# Fitting a nanobody to a DUF427 domain-containing protein

The chemical problem at this site is a mixed surface: a charged helix lies beside largely nonpolar strands, with small polar side chains in the neighbouring loops. A binder must cover the nonpolar part while finding partners for the polar groups it buries. The target is a DUF427 domain-containing protein from Kitasatospora, possibly just one domain of it, and the binder is a nanobody (VHH). All structures and effects on binding described here are computed, not measured.

Target sequence: MADQRADHGTRPGAAPDLSAAGSVHHINAGILVEPGRGRIVVRAGDTVLADSQRPIVVLEGRYPVRYYIPPEDVRRELLAPSWESTYCPYKGNAVHYALASHGEGGSIAWSYPVPLSGMEALTGLIAFYQERVDIDVEPSD

Starting nanobody: QVQLVESGGGLVQAGGSLRLSCAASGSISRFLLIGWYRQAPGKQRELVAAILITGYIYYADSVKGRFTLSRDNAKNTVYLQMNSLKPEDTAVYYCNVESPRDYWGQGTQVTVSS

Predicted starting complex, target first:
């Protein structure tokens, strides 16, 4: 529910879709989860928050494509816990992140530390609200 | 910086009990997740039990009903009460806190003899 709520807004600077036609699909309740190909860079203003060549791409019905980034590729020292609490009936309990520099600012990211069965590929990966940060996608060769 | 110190591991016979403790040297009042992982030789590390910032408590299916995770916020300490232990529970147990950076303890060995 929470990431669906975040998915309803207009996507500023919508990133190119990294998923490839004919890719192997992991389908759970109409949600496709597959490895992305290419590089994804996430910024807040001039600050790089994440830089990854290993995103997981999630396609979920009518919602925008979401890029889940390994936490090792995220500058988590720039993030702080957010008290926002949301639940997705397909993915589970989401925890949320705000920018550390903004104190009690709104959430800019979320993750599923203990996803529901069928969504294990998302465990601990961090996705950013595309309308609240800048996401640049560089397709691979 | 947060340092984590585990204690309470050891050797125990099947059916026995152990209580693991994880004491944090820094404040963990604002964390995303705190809990326990384990890794047996030749196996991938697995999440055993965790408390999320949301208040949700997770247990792996293999330990439900036997293990209880609890927290003492005044002491910055998390406990894993492990009852009805089985040889399959033999592993190194690691305390983990995400805040949002990951902090890991050094691990404590739990060995369950049959």
């Amino acid at each position: 529910m929470a990431d669906q709520r975040a998915d309803h807004g207009t996507r500023p600077g919508a990133a190119p879709d990294l998923s490839a036609a004919g890719s192997v699909h992991h389908i759970n309740a109409g949600i496709l989860v597959e490895p992305g190909r290419g590089r994804i860079v996430v910024r807040a203003g001039d600050t790089v928050l994440a830089d990854s060549q290993r995103p997981i791409v999630v396609l979920e019905g009518r919602y925008p494509v979401r890029y889940y980034i390994p936490p090792e590729d995220v500058r988590r020292e720039l993030l702080a816990p957010s008290w926002e609490s949301t639940y997705c009936p397909y993915k589970g309990n989401a925890v949320h992140y705000a920018l550390a520099s903004h104190g009690e600012g709104g959430s800019i990211a979320w993750s599923y530390p203990v996803p529901l069965s069928g969504m294990e590929a998302l465990t601990g990966l961090i996705a950013f609200y595309q309308e609240r940060v800048d996401i640049d996608v560089e397709p691979s060769d | 910086q947060v340092q984590l110190v585990e204690s309470g591991g050891g050797l125990v016979q099947a059916g026995g009990s152990l209580r693991l403790s994880c004491a944090a040297s820094g404040s963990i009042s604002r964390f995303l997740l705190i809990g326990w992982y384990r890794q047996a030789p030749g196996k991938q590390r697995e999440l055993v039990a965790a408390i999320l910032i949301t208040g949700y408590i997770y247990y792996a299916d293999s330990v439900k009903g036997r293990f209880t995770l609890s927290r003492d916020n005044a002491k910055n300490t998390v406990y894993l009460q492990m009852n009805s232990l089985k040889p399959e529970d033999t592993a190194v147990y690691y305390c983990n806190v995400e805040s949002p950076r990951d902090y890991w303890g050094q691990g404590t060995q739990v060995t369950v003899s049959s």

Numbering runs sequentially along each chain and follows no antibody scheme. At the start, the binder's CDR3 meets the target's helix at R76 and E77 and the strands beside it. CDR1 lies against target P81, W83, V95 and Y97, while CDR2 reaches toward the loop residues S85, N93, P113 and V114.

## Round 1: P100->A

With P100->A introduced in CDR3, predicted affinity falls sharply. The proline nestles against target R76, L79, A80, P81 and Y97, and its backbone hydrogen-bonds to R76. The alanine variant cannot be placed reliably on the target, perhaps because the ring both fills space and shapes the loop. The starting sequence remains the working design.

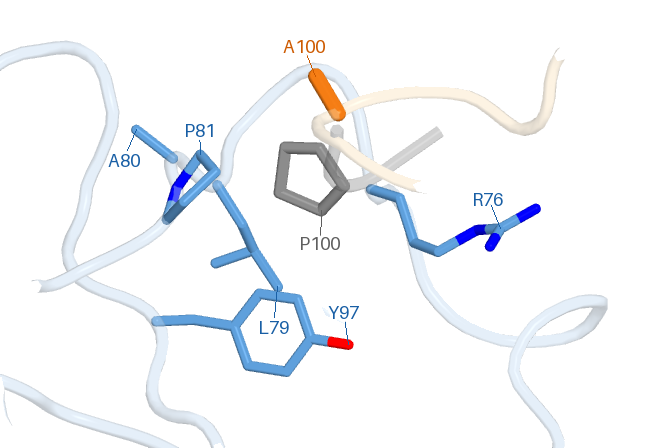
P100->A with the old side chain in gray, the new one in orange, and target R76, L79, A80, P81 and Y97 in blue. Each close-up shows one of several predicted models, with close polar atoms joined by dashes; the text follows the consensus of the predictions, so the two can differ.

## Round 2: I53->S

Carrying I53->S in CDR2, the binder is predicted to bind better. Isoleucine rests against target W83 and V95, whereas serine only grazes V95, and binder R30 also loses touch with W83. Lost contacts do not explain a gain, though the smaller residue may let the loop settle more comfortably. S53 joins the working design.

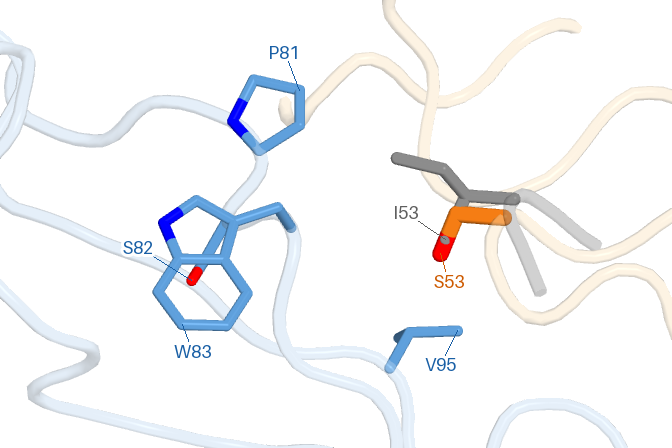
I53->S beside target P81, S82, W83 and V95.

## Round 3: P100->A

Tried again with S53 present, the P100->A variant has a much lower computed affinity. Alanine merely skims target R76, E77, L79 and P81, and the backbone hydrogen bond is gone. Binder E98 also loses its hydrogen bond to target Y97, and binder R101 leaves R76 and E77. This suggests that proline positions its CDR3 neighbours, and it stays.

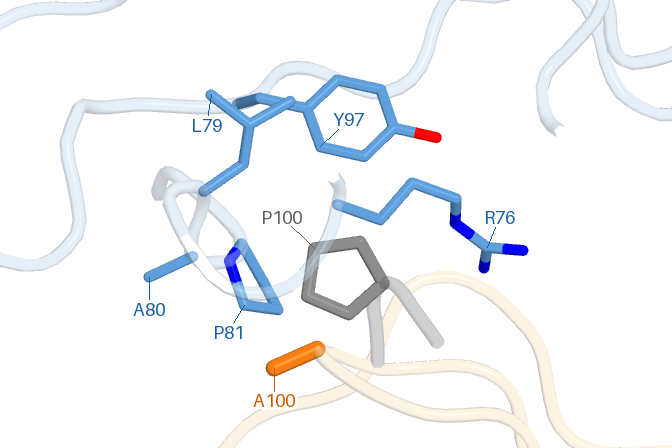
P100->A among target R76, L79, A80, P81 and Y97.

## Round 4: L52->I

Relative to the working design, L52->I in CDR2 is predicted to bind worse. Isoleucine keeps leucine's contacts with target V95, P113 and V114 and adds N93, but binder R101 loses contact with target R76. Branching next to the backbone may change how the binder sits, despite the extra contact. Leucine is kept.

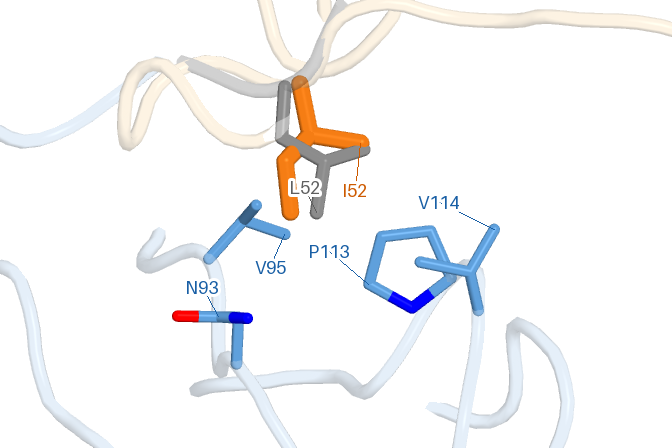
L52->I near target N93, V95, P113 and V114.

## Round 5: T54->S

Swapped into the working design, T54->S in CDR2 leaves predicted binding about the same. Threonine leans on target S85, while serine only brushes it. The methyl group therefore seems to contribute little, and the substitution is not carried forward.

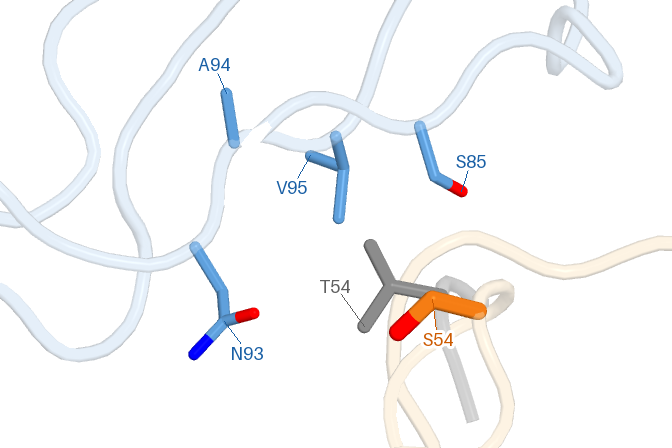
T54->S beside target S85, N93, A94 and V95.

## Round 6: L52->P

With L52->P introduced, modelled affinity drops steeply. No dependable bound arrangement emerges to replace leucine's contacts with target V95, P113 and V114. Proline has less reach, lacks a backbone NH and may distort CDR2. Together with round 4, this suggests that shape matters here as well as nonpolar character. L52 stays.

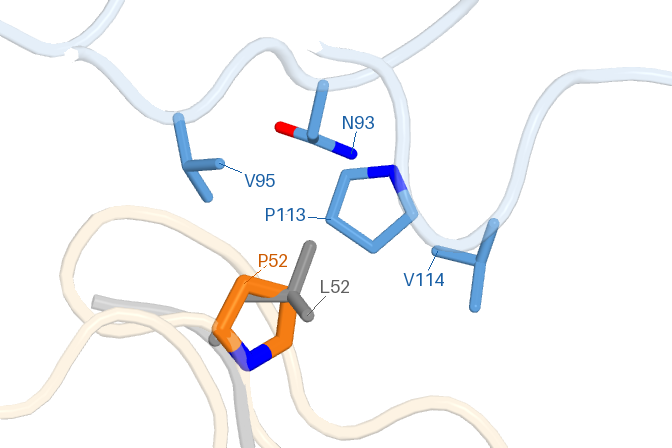
L52->P, laid onto the earlier design's pose, with target N93, V95, P113 and V114.

## Round 7: L32->W

Carrying L32->W in CDR1, the binder is expected to bind far worse. Leucine sits against target P81, V95 and Y97, a nonpolar cluster well suited to an aliphatic side chain. The tryptophan variant has no trustworthy placement, plausibly because its indole is too large for that space. Leucine remains.

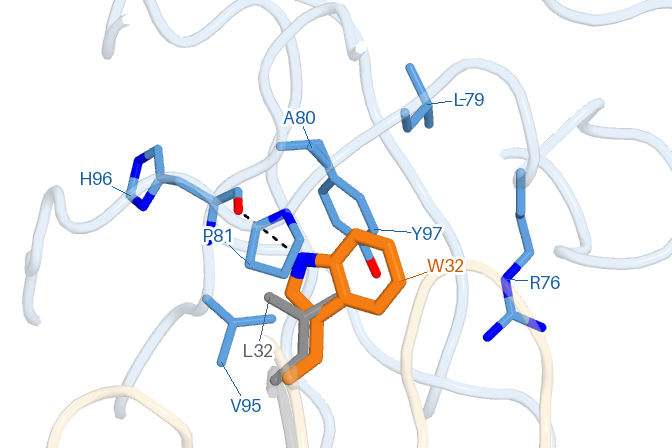
L32->W with target R76, L79, A80, P81, V95, H96 and Y97.

## Round 8: R30->Y

The R30->Y variant's predicted affinity decreases greatly. In the working design, this CDR1 arginine hydrogen-bonds to the backbone of target P81. With tyrosine, the position of the binder becomes uncertain; a rigid ring may fit poorly where a flexible chain can bend away. The substitution is dropped.

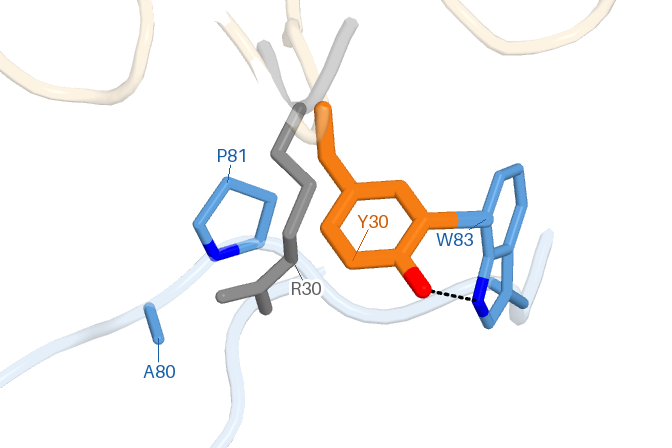
R30->Y near target A80, P81 and W83.

## Round 9: R30->L

Relative to the working design, R30->L is predicted to bind about equally well. Leucine gives up the hydrogen bond and makes only glancing contact with target P81. That bond and the positive charge thus appear dispensable, so tyrosine's penalty more likely reflects its bulk or shape. R30 is retained.

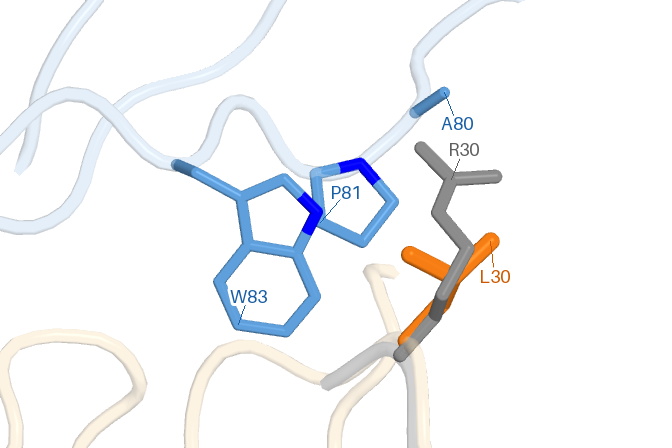
R30->L near target A80, P81 and W83.

## Round 10: T54->N

Swapped into the working design, T54->N boosts predicted binding. Asparagine keeps the contact with target S85 and adds hydrogen bonds to S85 and N93, although binder Y56 loses contact with target V114. Its amide both donates and accepts, and probably reaches polar partners that the shorter threonine and serine miss. N54 is carried forward.

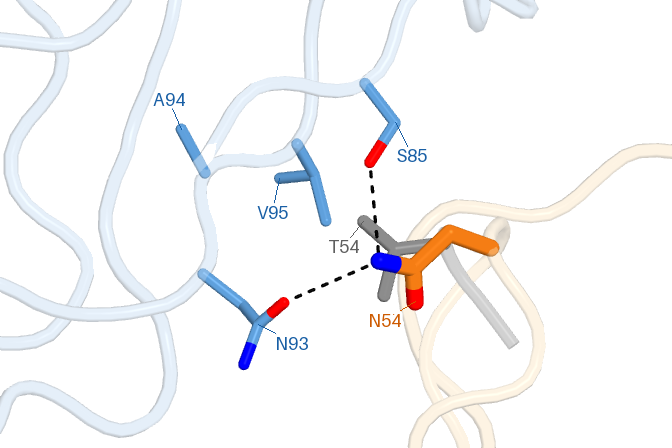
T54->N beside target S85, N93, A94 and V95.

## Round 11: D102->H

With D102->H introduced in CDR3, computed affinity falls a long way. Aspartate forms a salt bridge with target R76, which histidine scarcely reaches. Other links to R76 go too: binder E98's salt bridge, P100's backbone hydrogen bond and R101's contact. The carboxylate may hold the arginine where the rest of the loop can use it. D102 stays.

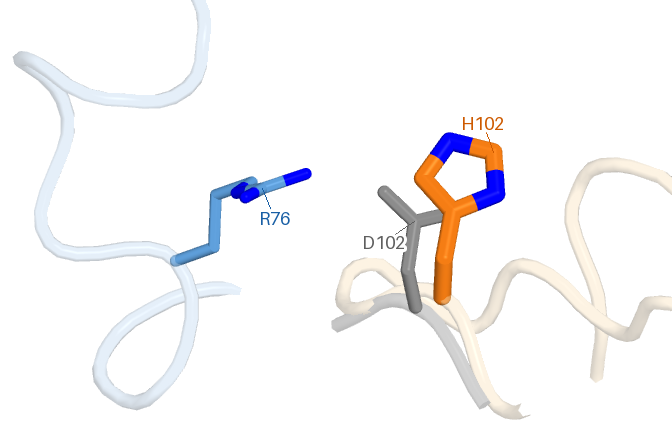
D102->H next to target R76.

## Round 12: Y58->V

Carrying Y58->V in CDR2, the binder is severely impaired in predicted binding. Tyrosine lies against target V114, and the valine variant yields no convincing complex. Valine is nonpolar but probably too short to cover the same surface. Tyrosine is kept.

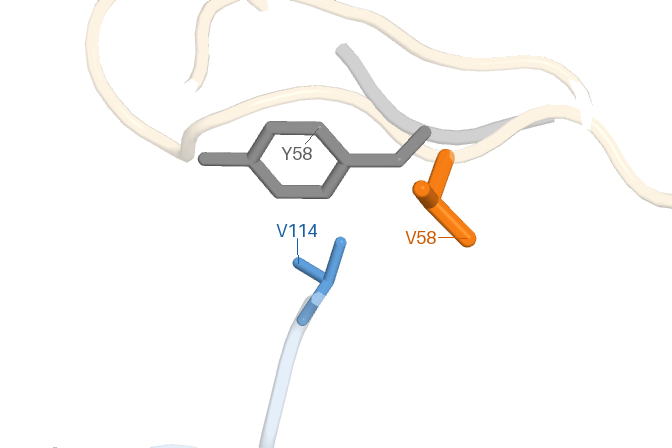
Y58->V next to target V114.

## Round 13: E98->Y

The E98->Y variant's predicted affinity increases. This CDR3 glutamate has a salt bridge with target R76 and a hydrogen bond to target Y97. Tyrosine surrenders the bridge but still hydrogen-bonds to Y97, and now packs against it too. Elsewhere, binder L52 gains contact with target N93, while binder P100 and R101 lose P81 and R76 respectively.

With binder D102 still paired to R76, the added packing may be worth more than a second negative charge. Y98 enters the working design.

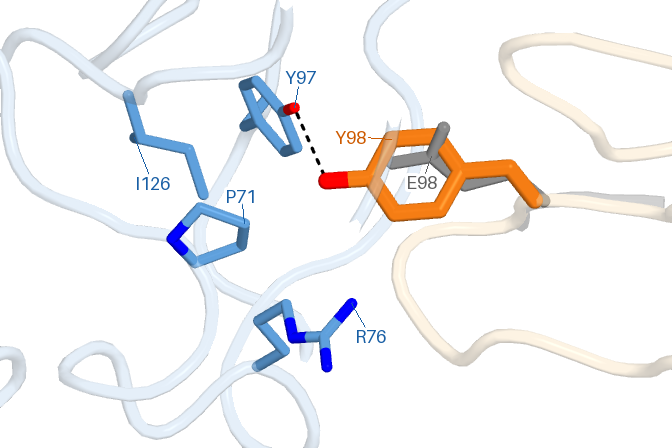
E98->Y with target P71, R76, Y97 and I126.

## Round 14: D102->H

Relative to the working design, now containing Y98, D102->H is again predicted to bind far worse. Aspartate supplies the only remaining salt bridge to target R76, and a mostly neutral histidine cannot replace that charge. This time no credible docking is found. Aspartate remains.

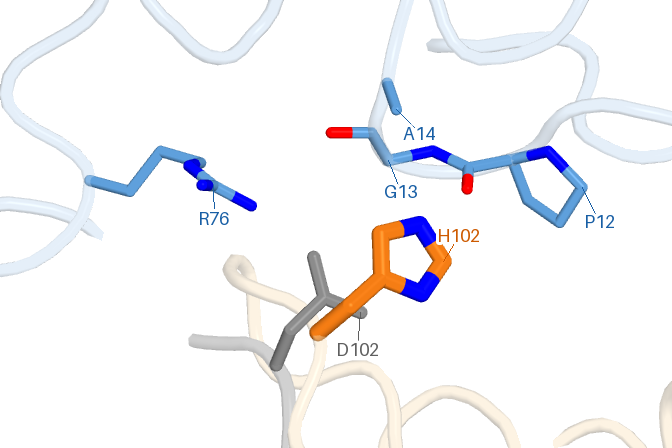
D102->H, laid onto the earlier design's pose, with target P12, G13, A14 and R76.

## Round 15: Y58->F

Swapped into the working design, Y58->F makes little difference to modelled binding. Phenylalanine meets target V114 as tyrosine does. Read alongside the valine result, this suggests that the ring matters and the hydroxyl is optional. The working design keeps Y58.

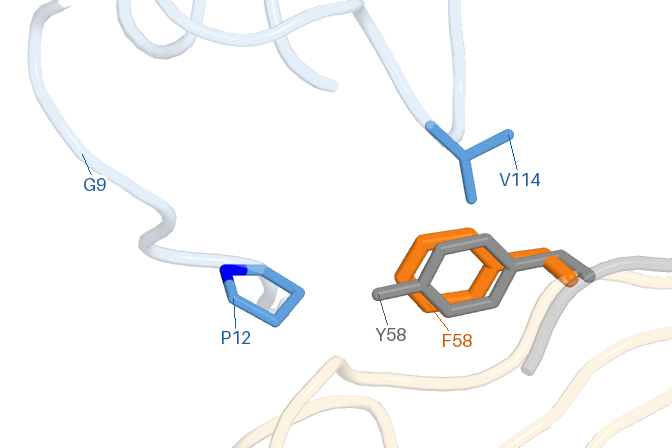
Y58->F near target G9, P12 and V114.

## Round 16: D102->V

With D102->V introduced, expected affinity falls heavily. Valine cannot form aspartate's salt bridge with target R76, and the complex is no longer predicted with confidence. Two very different replacements now carry large penalties, pointing to the missing negative charge as the likely cause. D102 is retained.

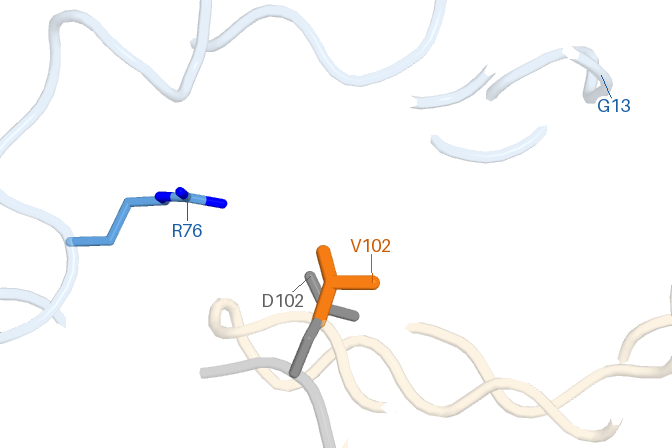
D102->V near target G13 and R76.

## Round 17: S99->P

Carrying S99->P in CDR3, the binder is predicted to bind much worse. Serine and proline both only graze target P81. Binder P100 regains contact with P81, while binder L52 loses target N93. These small changes do not account for so large a drop; a second consecutive proline may strain the loop. Serine stays.

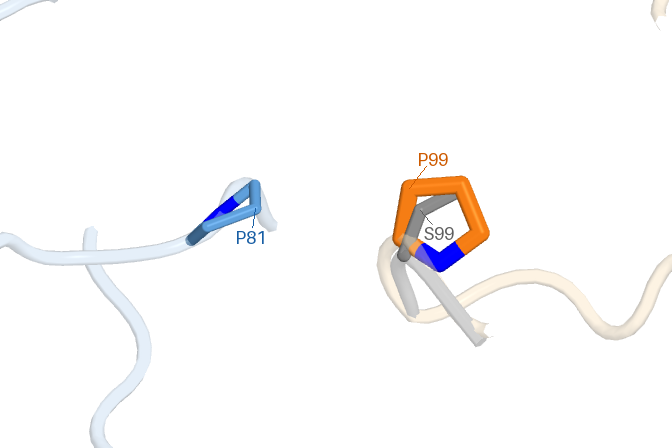
S99->P next to target P81.

## Round 18: R30->I

The R30->I variant's computed affinity is roughly maintained. Arginine both touches target P81 and hydrogen-bonds to its backbone, whereas isoleucine keeps only the packing, and the binder settles into a somewhat different position. As with leucine, an aliphatic chain seems acceptable without offering a gain. R30 remains.

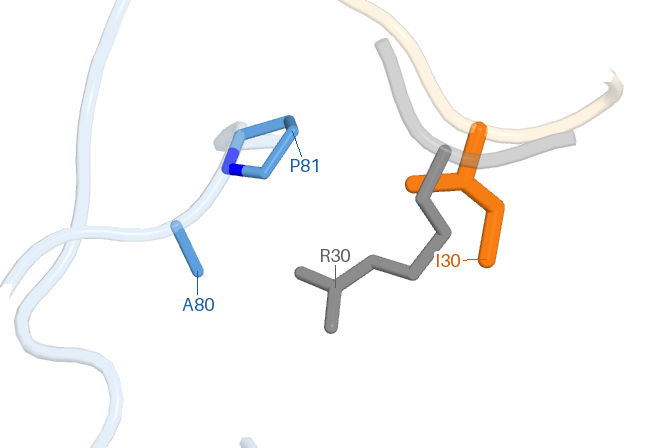
R30->I beside target A80 and P81.

## The resulting design

The best design overall combines I53->S, T54->N and E98->Y. It is predicted to bind far better than the starting nanobody, with a confidently modelled interface.

Final nanobody: QVQLVESGGGLVQAGGSLRLSCAASGSISRFLLIGWYRQAPGKQRELVAAILSNGYIYYADSVKGRFTLSRDNAKNTVYLQMNSLKPEDTAVYYCNVYSPRDYWGQGTQVTVSS

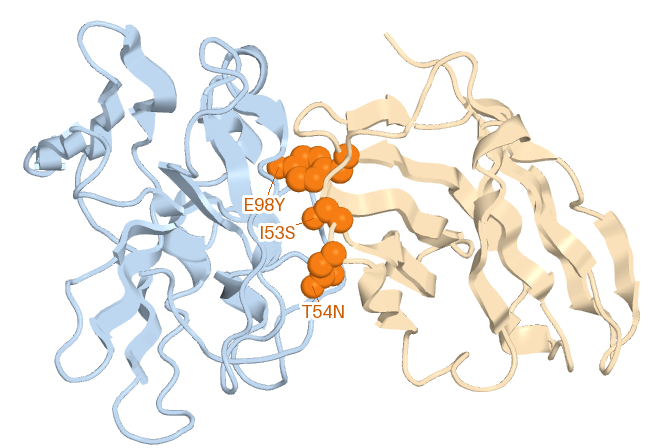
The whole final complex, with the target in pale blue, the binder in pale orange and side chains that differ from the start as orange spheres.

## What this target wants from a binder

At the helix, the predictions favor a negative charge at binder position 102 to pair with target R76. They also favor proline at 100, bonding to R76 through its backbone and fitting against target L79, A80 and Y97. At 98, tyrosine is preferred to a second acid, offering target Y97 both packing and a hydrogen bond.

Across the nonpolar surface, they favor leucine at binder position 32, against target P81, V95 and Y97, and at 52, against V95 and P113. Position 58 calls for an aromatic ring over target V114, either tyrosine or phenylalanine. Near the polar loops, asparagine at 54 links target S85 and N93, and serine is preferred to isoleucine at 53. Position 30 is more permissive, accepting arginine, leucine or isoleucine.

The predictions argue against removing the charge at 102, shrinking 58 to valine or 100 to alanine, and placing tyrosine at 30 or tryptophan at 32. They also disfavor proline at 52 or 99, and even the conservative move to isoleucine at 52.